# Shaping a nanobody against archaeal ribonuclease P protein component 2

A binder at this site on ribonuclease P protein component 2 faces two kinds of chemistry. Helices display greasy phenylalanine, valine and methionine side chains, while a neighbouring strand offers polar backbone groups, and charged residues border both. How can one nanobody (VHH) complement them all?

Target sequence: MKTILPTLKERNRYLVYEVKENGKCTLNEIRQEMKRAMLQFLGEFEYAKANVLILDDFKKNRGIIKVGHKHVDKVKVALMFIKKFIVETKGVSGTLKKARIKFIGG

Starting nanobody: QVQLVESGGALVQPGGSLRLSCAASGFLSPDNAMRWYRQAPGKEREWVAGMYAGYGLISYEDSVKGRFTISRDDARNTVYLQMNSLKPEDTAVYYCNVSSGSSYWGQGTQVTVSS

The two are predicted to dock like this:
């Protein structure tokens, strides 16, 4: 296990989320609502520092958000406060490859 | 795994008050987001209130702000919704939701505000 200099290797995190809801939203609506929720919760200044990117990956109601490692917890909370649908955070990985293999591609 | 049971719903007159309870079967941690939703007949479910203890966050839908208060009692493993100044438009089935990685729902409790 490599524990030396973890901050240099873990500057970004890849959050796997799953959308759960009773109604249906288009992918565009889901992405816009997640962006709105994160911006509203973090505010413009911290949102910019978090370097959030909602990736194009979306399969079986799961997707990936890239975010700075210091801001992962606040992004999780912002997603919990979305009103239109429920978002579960299924896992956080240090690399995109791990996120795609373990949580999306299975 | 968490099971949730809501209680406290009743028939009240406009201007009245009710306190809803949501008892959890498992331990509630500071990392749980706790939410109340409501659904009126023939309408979609709407978010009412939410809290997340980890950041001291509490938020309300605009129409209930100042009238409703969400809280938690960790000793009783319970989430509350204190509802004051009730109006006919508050009539709905109220649902508790608790989430961390997975999301758990209660069965709902009926609140009816009618003169």
């Amino acid at each position: 296990m490599k524990t030396i200099l973890p901050t240099l290797k873990e500057r970004n995190r890849y959050l796997v989320y799953e959308v759960k809801e009773n109604g249906k939203c288009t992918l565009n609506e889901i992405r816009q609502e997640m962006k709105r929720a994160m911006l509203q919760f973090l505010g413009e200044f911290e949102y910019a520092k978090a370097n959030v990117l909602i990736l194009d990956d979306f399969k079986k109601n799961r997707g990936i958000i890239k975010v700075g490692h210091k801001h992962v917890d606040k992004v999780k909370v912002a997603l919990m406060f979305i009103k239109k649908f429920i978002v579960e955070t299924k896992g956080v990985s240090g690399t995109l490859k791990k996120a795609r293999i373990k949580f999306i591609g299975g | 795994q968490v099971q949730l049971v809501e209680s406290g719903g009743a028939l009240v007159q406009p201007g009245g008050s009710l306190r809803l309870s949501c008892a959890a079967s498992g331990f509630l941690s500071p990392d749980n987001a706790m939410r109340w939703y409501r659904q009126a007949p023939g309408k979609e479910r709407e978010w009412v209130a939410g809290m997340y203890a980890g950041y001291g966050l509490i938020s309300y839908e605009d129409s209930v702000k100042g009238r409703f208060t969400i809280s938690r009692d960790d000793a009783r493993n319970t989430v509350y919704l204190q509802m004051n100044s009730l109006k006919p438009e508050d009539t709905a089935v109220y649902y508790c939701n608790v989430s961390s990685g997975s999301s758990y729902w209660g069965q709902g409790t009926q609140v009816t505000v009618s003169s």

All structures and binding effects here are computed estimates, with no experimental test. Numbering runs sequentially along each chain, without an antibody numbering scheme. Each step makes substitutions in the parent, the best nanobody so far, and is compared with it.

## Step 1: A33Y and R35W

Problem. In the binder's CDR1, Ala33 rests against target Met80, and Arg35 hydrogen-bonds to that methionine's backbone. What happens when both become aromatic?

Solution. The variant is predicted to bind worse, and its position on the target is uncertain. The rings may crowd the helix, or losing arginine's hydrogen bond may matter.

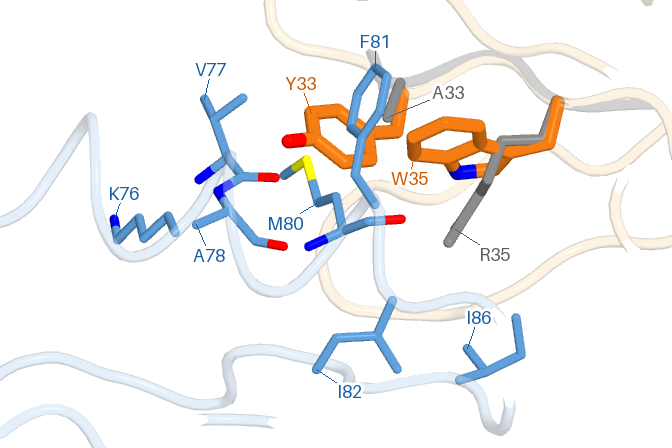
A33Y and R35W laid onto the parent's pose near target Val77, Met80 and Phe81, with old side chains gray, new ones orange and target residues blue. Throughout, dashed lines are the polar contacts of just the one model drawn; the discussion ignores those that don't recur across predictions.

## Step 2: A33L and Y52V

Problem. Binder Ala33 touches target Met80, while Tyr52 in CDR2 covers target Val77 and Phe81. Do leucine and valine suit these places?

Solution. Predicted binding is worse, and no reliable arrangement emerges. Both newcomers are hydrophobic, so shape may be the difficulty, but their effects cannot be separated here.

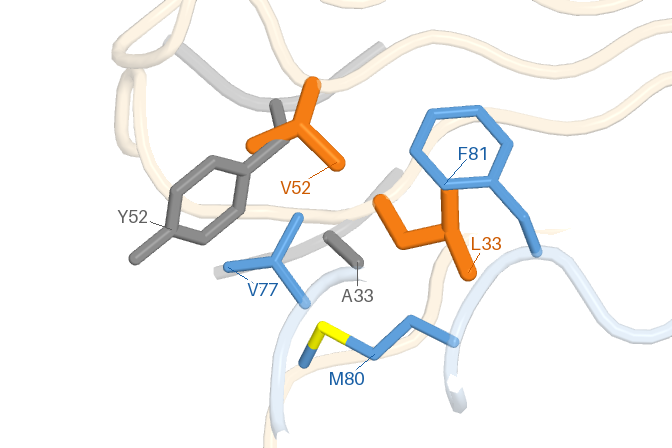
Y52V and A33L beside target Val77, Met80 and Phe81.

## Step 3: Y52V

Problem. What if valine replaces binder Tyr52, the ring against target Val77 and Phe81, while Ala33 stays?

Solution. This too is predicted to bind worse, with no dependable docking. Valine alone is enough to hurt, perhaps because its short, branched shape replaces the ring poorly.

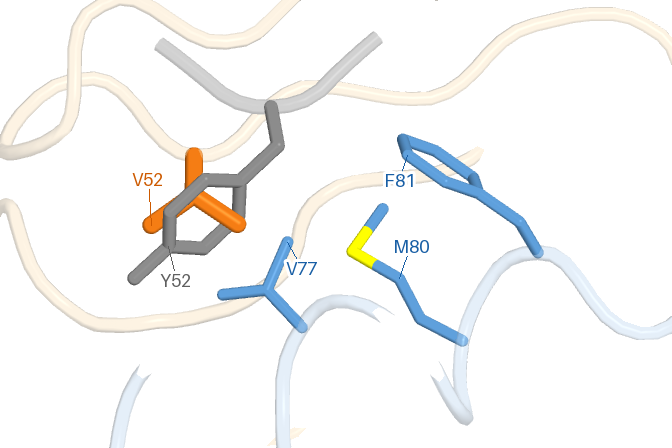
Y52V with target Val77, Met80 and Phe81.

## Step 4: Y52W and S100N

Problem. Binder Tyr52 lies on target Val77 and Phe81, and Ser100 in CDR3 only grazes target Met80 and Thr89. How does enlarging both fare?

Solution. The pair is predicted to bind worse and cannot be placed with confidence. Tryptophan may be too bulky, though asparagine could also be responsible.

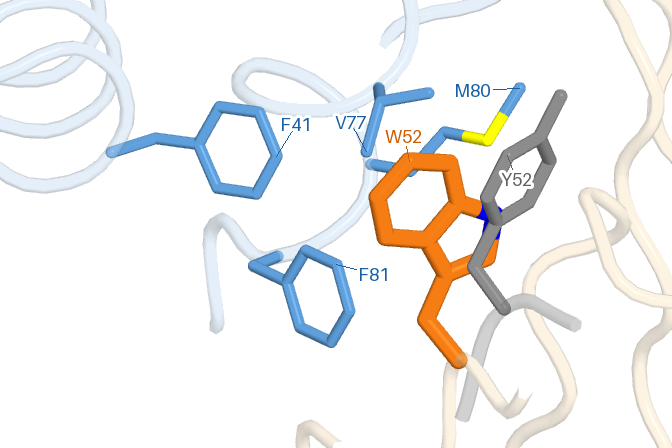
Y52W among target Phe41, Val77, Met80 and Phe81.

## Step 5: M51L and S103N

Problem. Binder Met51 in CDR2 brushes target Phe81. Ser103 in CDR3 touches target Glu88 and hydrogen-bonds to it through the binder's backbone. What do leucine and asparagine bring?

Solution. They are predicted to worsen binding, and the geometry is unresolved, leaving no contacts to explain why. The parent is still the starting design.

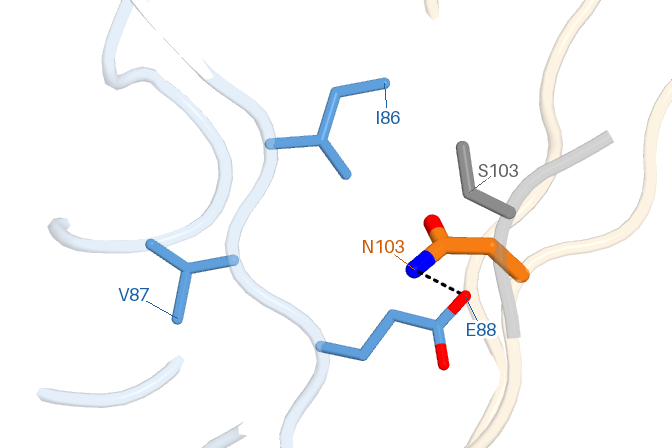
S103N next to target Ile86, Val87 and Glu88.

## Step 6: S103T

Problem. Threonine adds a methyl group to binder Ser103, the partner of target Glu88. Does so small a difference matter?

Solution. The variant is predicted to bind better and becomes the parent. Thr103 keeps the packing and backbone bond and adds a side-chain hydrogen bond to Glu88, while binder Gly101 gains a backbone bond to target Lys90. Threonine favors extended backbones, so it may both orient its hydroxyl and align CDR3 along the target strand.

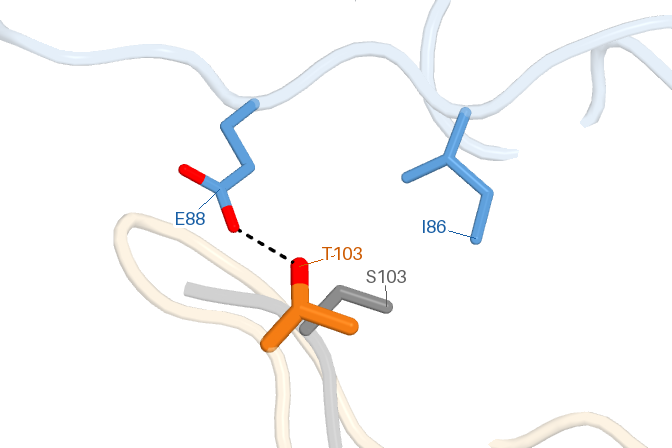
S103T beside target Ile86 and Glu88.

## Step 7: R35Q and L57H

Problem. Binder Arg35 bonds to the backbone of target Met80, and Leu57 in CDR2 lies against target Phe41 and Phe81. Can glutamine and histidine fill these roles?

Solution. The design is predicted to bind far worse, without a trustworthy placement. Glutamine may fall short of the backbone, and histidine may be too polar for the phenylalanines; either could contribute.

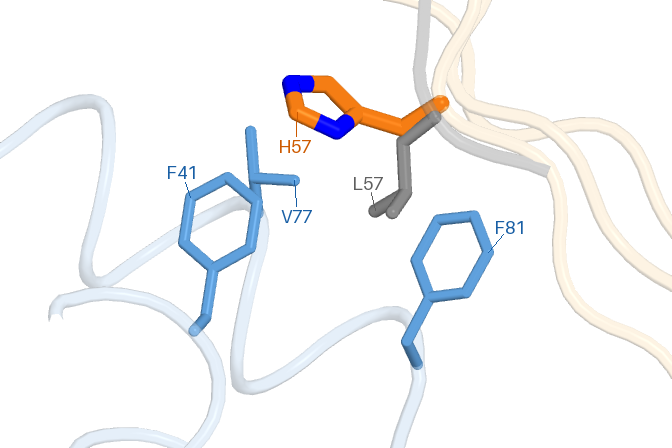
L57H, laid onto the parent's pose, near target Phe41, Val77 and Phe81.

## Step 8: S59D and S100E

Problem. Binder Ser59 in CDR2 touches target Phe81, and Ser100 now makes a backbone hydrogen bond to target Thr89. What follows if both become acidic?

Solution. Much worse binding is predicted, and the model settles on no clear complex. Carboxylates are costly to strip of water, which could count against aspartate beside an aromatic ring, though glutamate may share the blame.

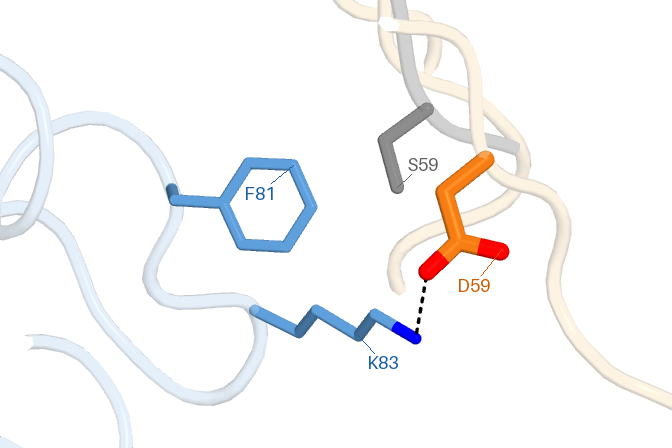
S59D near target Phe81 and Lys83.

## Step 9: A33V and Y52S

Problem. Binder Ala33 meets target Met80, and Tyr52 meets target Val77 and Phe81. What comes of growing the first and shrinking the second?

Solution. This combination is predicted to bind far better, and both substitutions carry forward. Val33 reaches Met80 and Phe81, while Ser52 retains Phe81. Binder Trp47 gains contact with target Ile82, although binder Asp31 approaches the like-charged target Asp73. Valine may fill space that serine frees, letting the helix seat more closely, but neither substitution is tested alone.

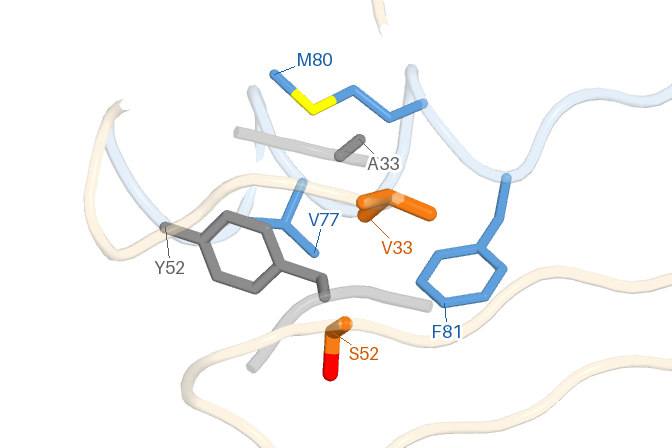
A33V and Y52S against target Val77, Met80 and Phe81.

## Step 10: P30S and G101S

Problem. Binder Pro30 in CDR1 has no lasting target contact, and Gly101 in CDR3 bonds through its backbone to target Lys90. What does serine do at both positions?

Solution. Predicted binding is better, making this the new parent. Ser30 remains free of steady contacts, Ser101 keeps the backbone bond, and binder Trp47 loses target Ile82. The contacts do not explain the gain; altered loop flexibility might.

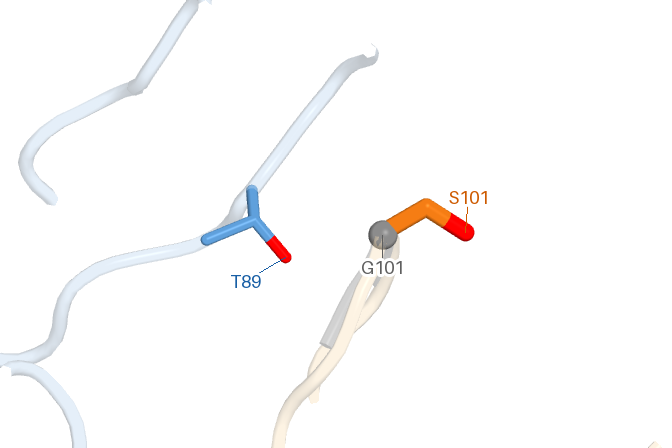
G101S near target Thr89.

## Step 11: S52V and S99G

Problem. Binder Ser52 contacts target Phe81, while Ser99 in CDR3 skims target Met80, Ile86 and Val87. How do valine and glycine compare?

Solution. They are predicted to bind far worse. Val52 adds target Val77, but binder Asp31 and Val33 both lose their packing on it, and Asp31 leaves target Asp73. Gly99 only grazes Met80. Valine may hold CDR1 off the helix, or glycine may loosen CDR3.

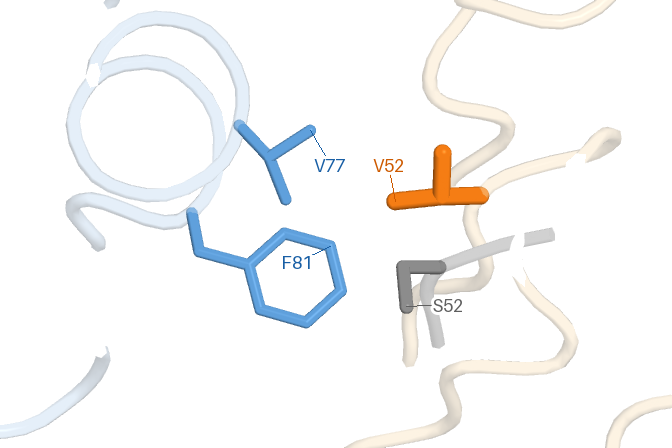
S52V with target Val77 and Phe81.

## Step 12: L57F and I58L

Problem. Binder Leu57 packs against target Phe41 and Phe81, which neighbouring Ile58 hardly reaches. What is the effect of phenylalanine and leucine?

Solution. The variant is predicted to bind about as well as the parent, which stays. Phe57 keeps both phenylalanines and adds target Lys74, Val77 and Ala78; Leu58 remains peripheral. The patch seems to accept a larger hydrophobe, but wider contact need not improve predicted affinity.

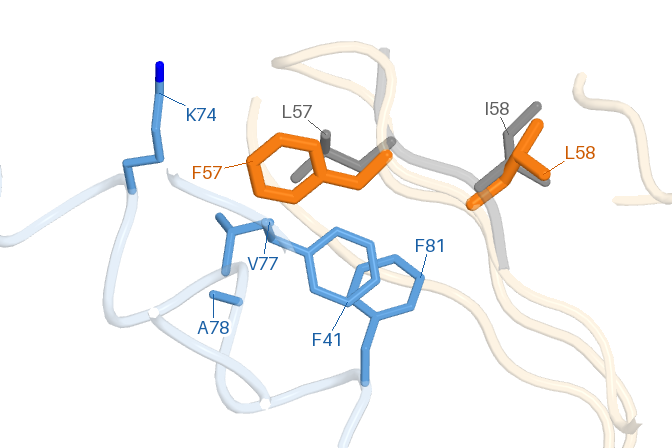
L57F and I58L near target Phe41, Lys74, Val77, Ala78 and Phe81.

## Step 13: Y55L and S101R

Problem. Binder Tyr55 in CDR2 lies on target Lys74 and Val77, and Ser101 bonds through its backbone to target Lys90. What happens with leucine and arginine?

Solution. The prediction is for far worse binding. Arg101 keeps its bond, adds one to Lys90's backbone and packs against that residue, but Leu55 holds no steady contact and binder Asp31 loses Val77. Lost helix coverage is a plausible cause, as is a positive charge beside lysine.

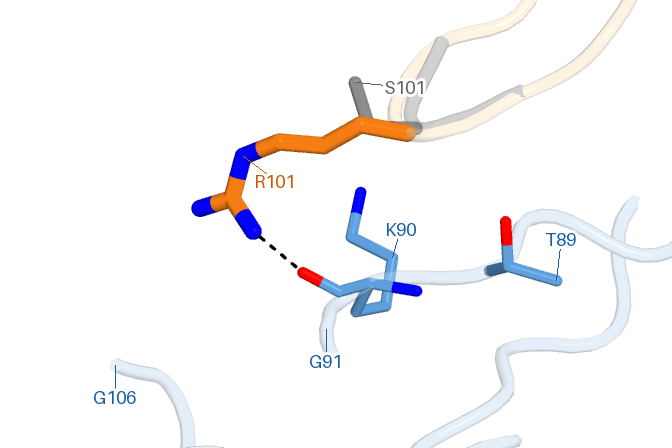
S101R near target Thr89, Lys90, Gly91 and Gly106.

## Step 14: T103K

Problem. Binder Thr103 touches target Ile86 and hydrogen-bonds to target Glu88 through both backbone and side chain. How does lysine fare beside this acid?

Solution. It is predicted to bind far worse. The nanobody shifts, and Lys103 merely brushes target Glu88 and Lys90. Binder Ser100 and Ser101 lose their strand bonds, and binder Glu44 nears the like-charged target Glu21. Binder Arg35 gains contacts with target Met80 and Val87, apparently without compensating. Threonine's compact fit seems to matter more than an opposite charge.

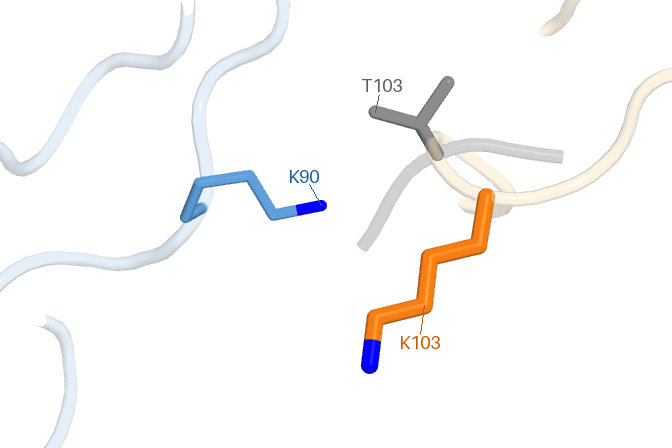
T103K near target Lys90, with the parent laid onto the new pose.

## Step 15: L57D

Problem. Aspartate resembles leucine in size. Can it replace binder Leu57 against target Phe41 and Phe81?

Solution. The substitution is predicted to make binding worse. Asp57 still touches both rings, while binder Asp31 loses target Val77. A charge on this hydrophobic patch probably pays for shedding water without gaining a partner.

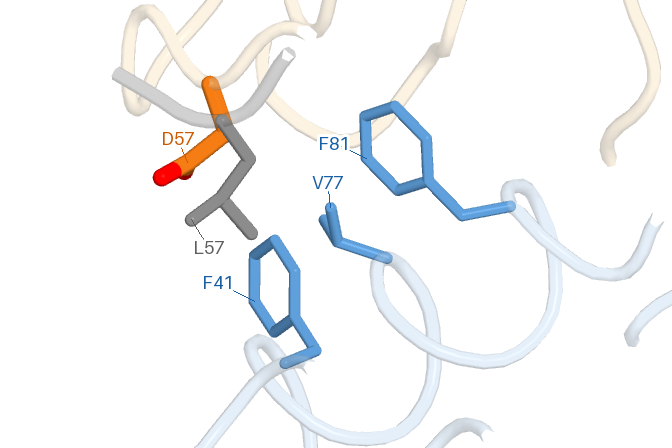
L57D beside target Phe41, Val77 and Phe81.

## Step 16: S99Y

Problem. Binder Ser99 makes only glancing contact with target Met80, Ile86 and Val87. What does a tyrosine do here?

Solution. The variant is predicted to bind worse. Tyr99 packs on target Lys76 and Met80 and hydrogen-bonds to Lys76, and binder Arg35 and Glu44 also gain contacts. However, binder Ser100 and Ser101 lose their bonds to target Thr89 and Lys90, and binder Asp31 loses target Val77. The ring likely wedges CDR3 away from the strand.

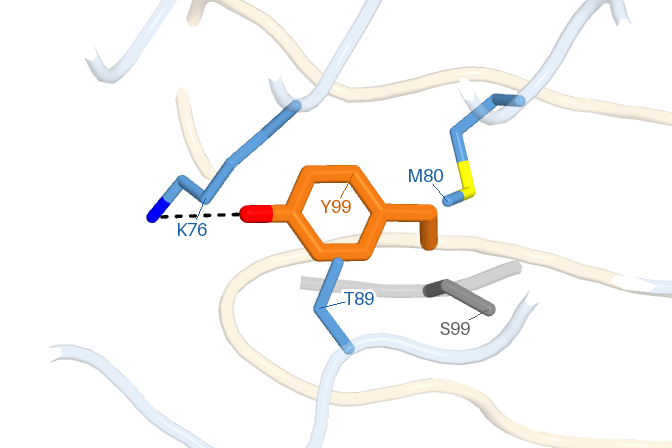
S99Y near target Lys76, Met80 and Thr89, with the parent laid onto the new pose.

## What this target wants

The best design comes from step 10 and carries P30S, A33V, Y52S, G101S and S103T. It is predicted to bind far better than the start, with a confidently modelled interface.

Final nanobody: QVQLVESGGALVQPGGSLRLSCAASGFLSSDNVMRWYRQAPGKEREWVAGMSAGYGLISYEDSVKGRFTISRDDARNTVYLQMNSLKPEDTAVYYCNVSSSSTYWGQGTQVTVSS

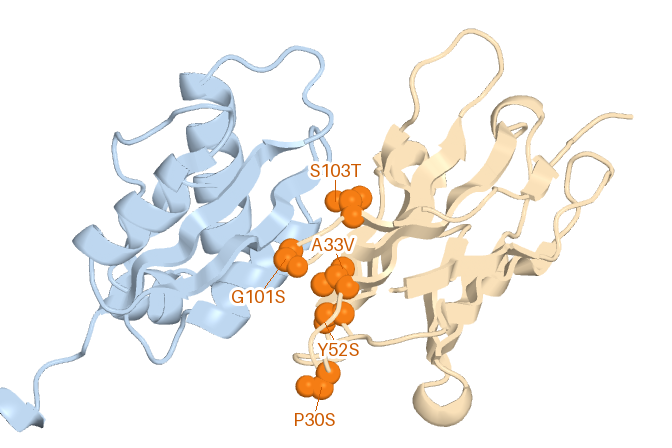
The final complex, with the target pale blue, the binder pale orange and side chains that differ from the start as orange spheres.

On the helical face, the predictions favor fitted hydrophobic packing. Binder Val33, paired with a small Ser52, covers target Val77, Met80 and Phe81. Binder position 57 suits leucine or phenylalanine against target Phe41 and Phe81. Binder Tyr55, on target Lys74 and Val77, and Arg35, bonded to target Met80's backbone, appear worth keeping, although neither is changed alone.

Along the strand, the predictions favor small polar CDR3 residues. Binder Ser100 and Ser101 make backbone bonds to target Thr89 and Lys90, and Thr103 holds target Glu88. The framework adds Trp47 on target Phe81 and Lys83, Trp105 on target Ile86, and a salt bridge from Arg45 to target Glu21.

The predictions disfavor valine at binder position 52, an acid at 57, a bulky ring at 99 and lysine at 103. Above all, they argue against new contacts that cost CDR3 its backbone bonds to the target strand.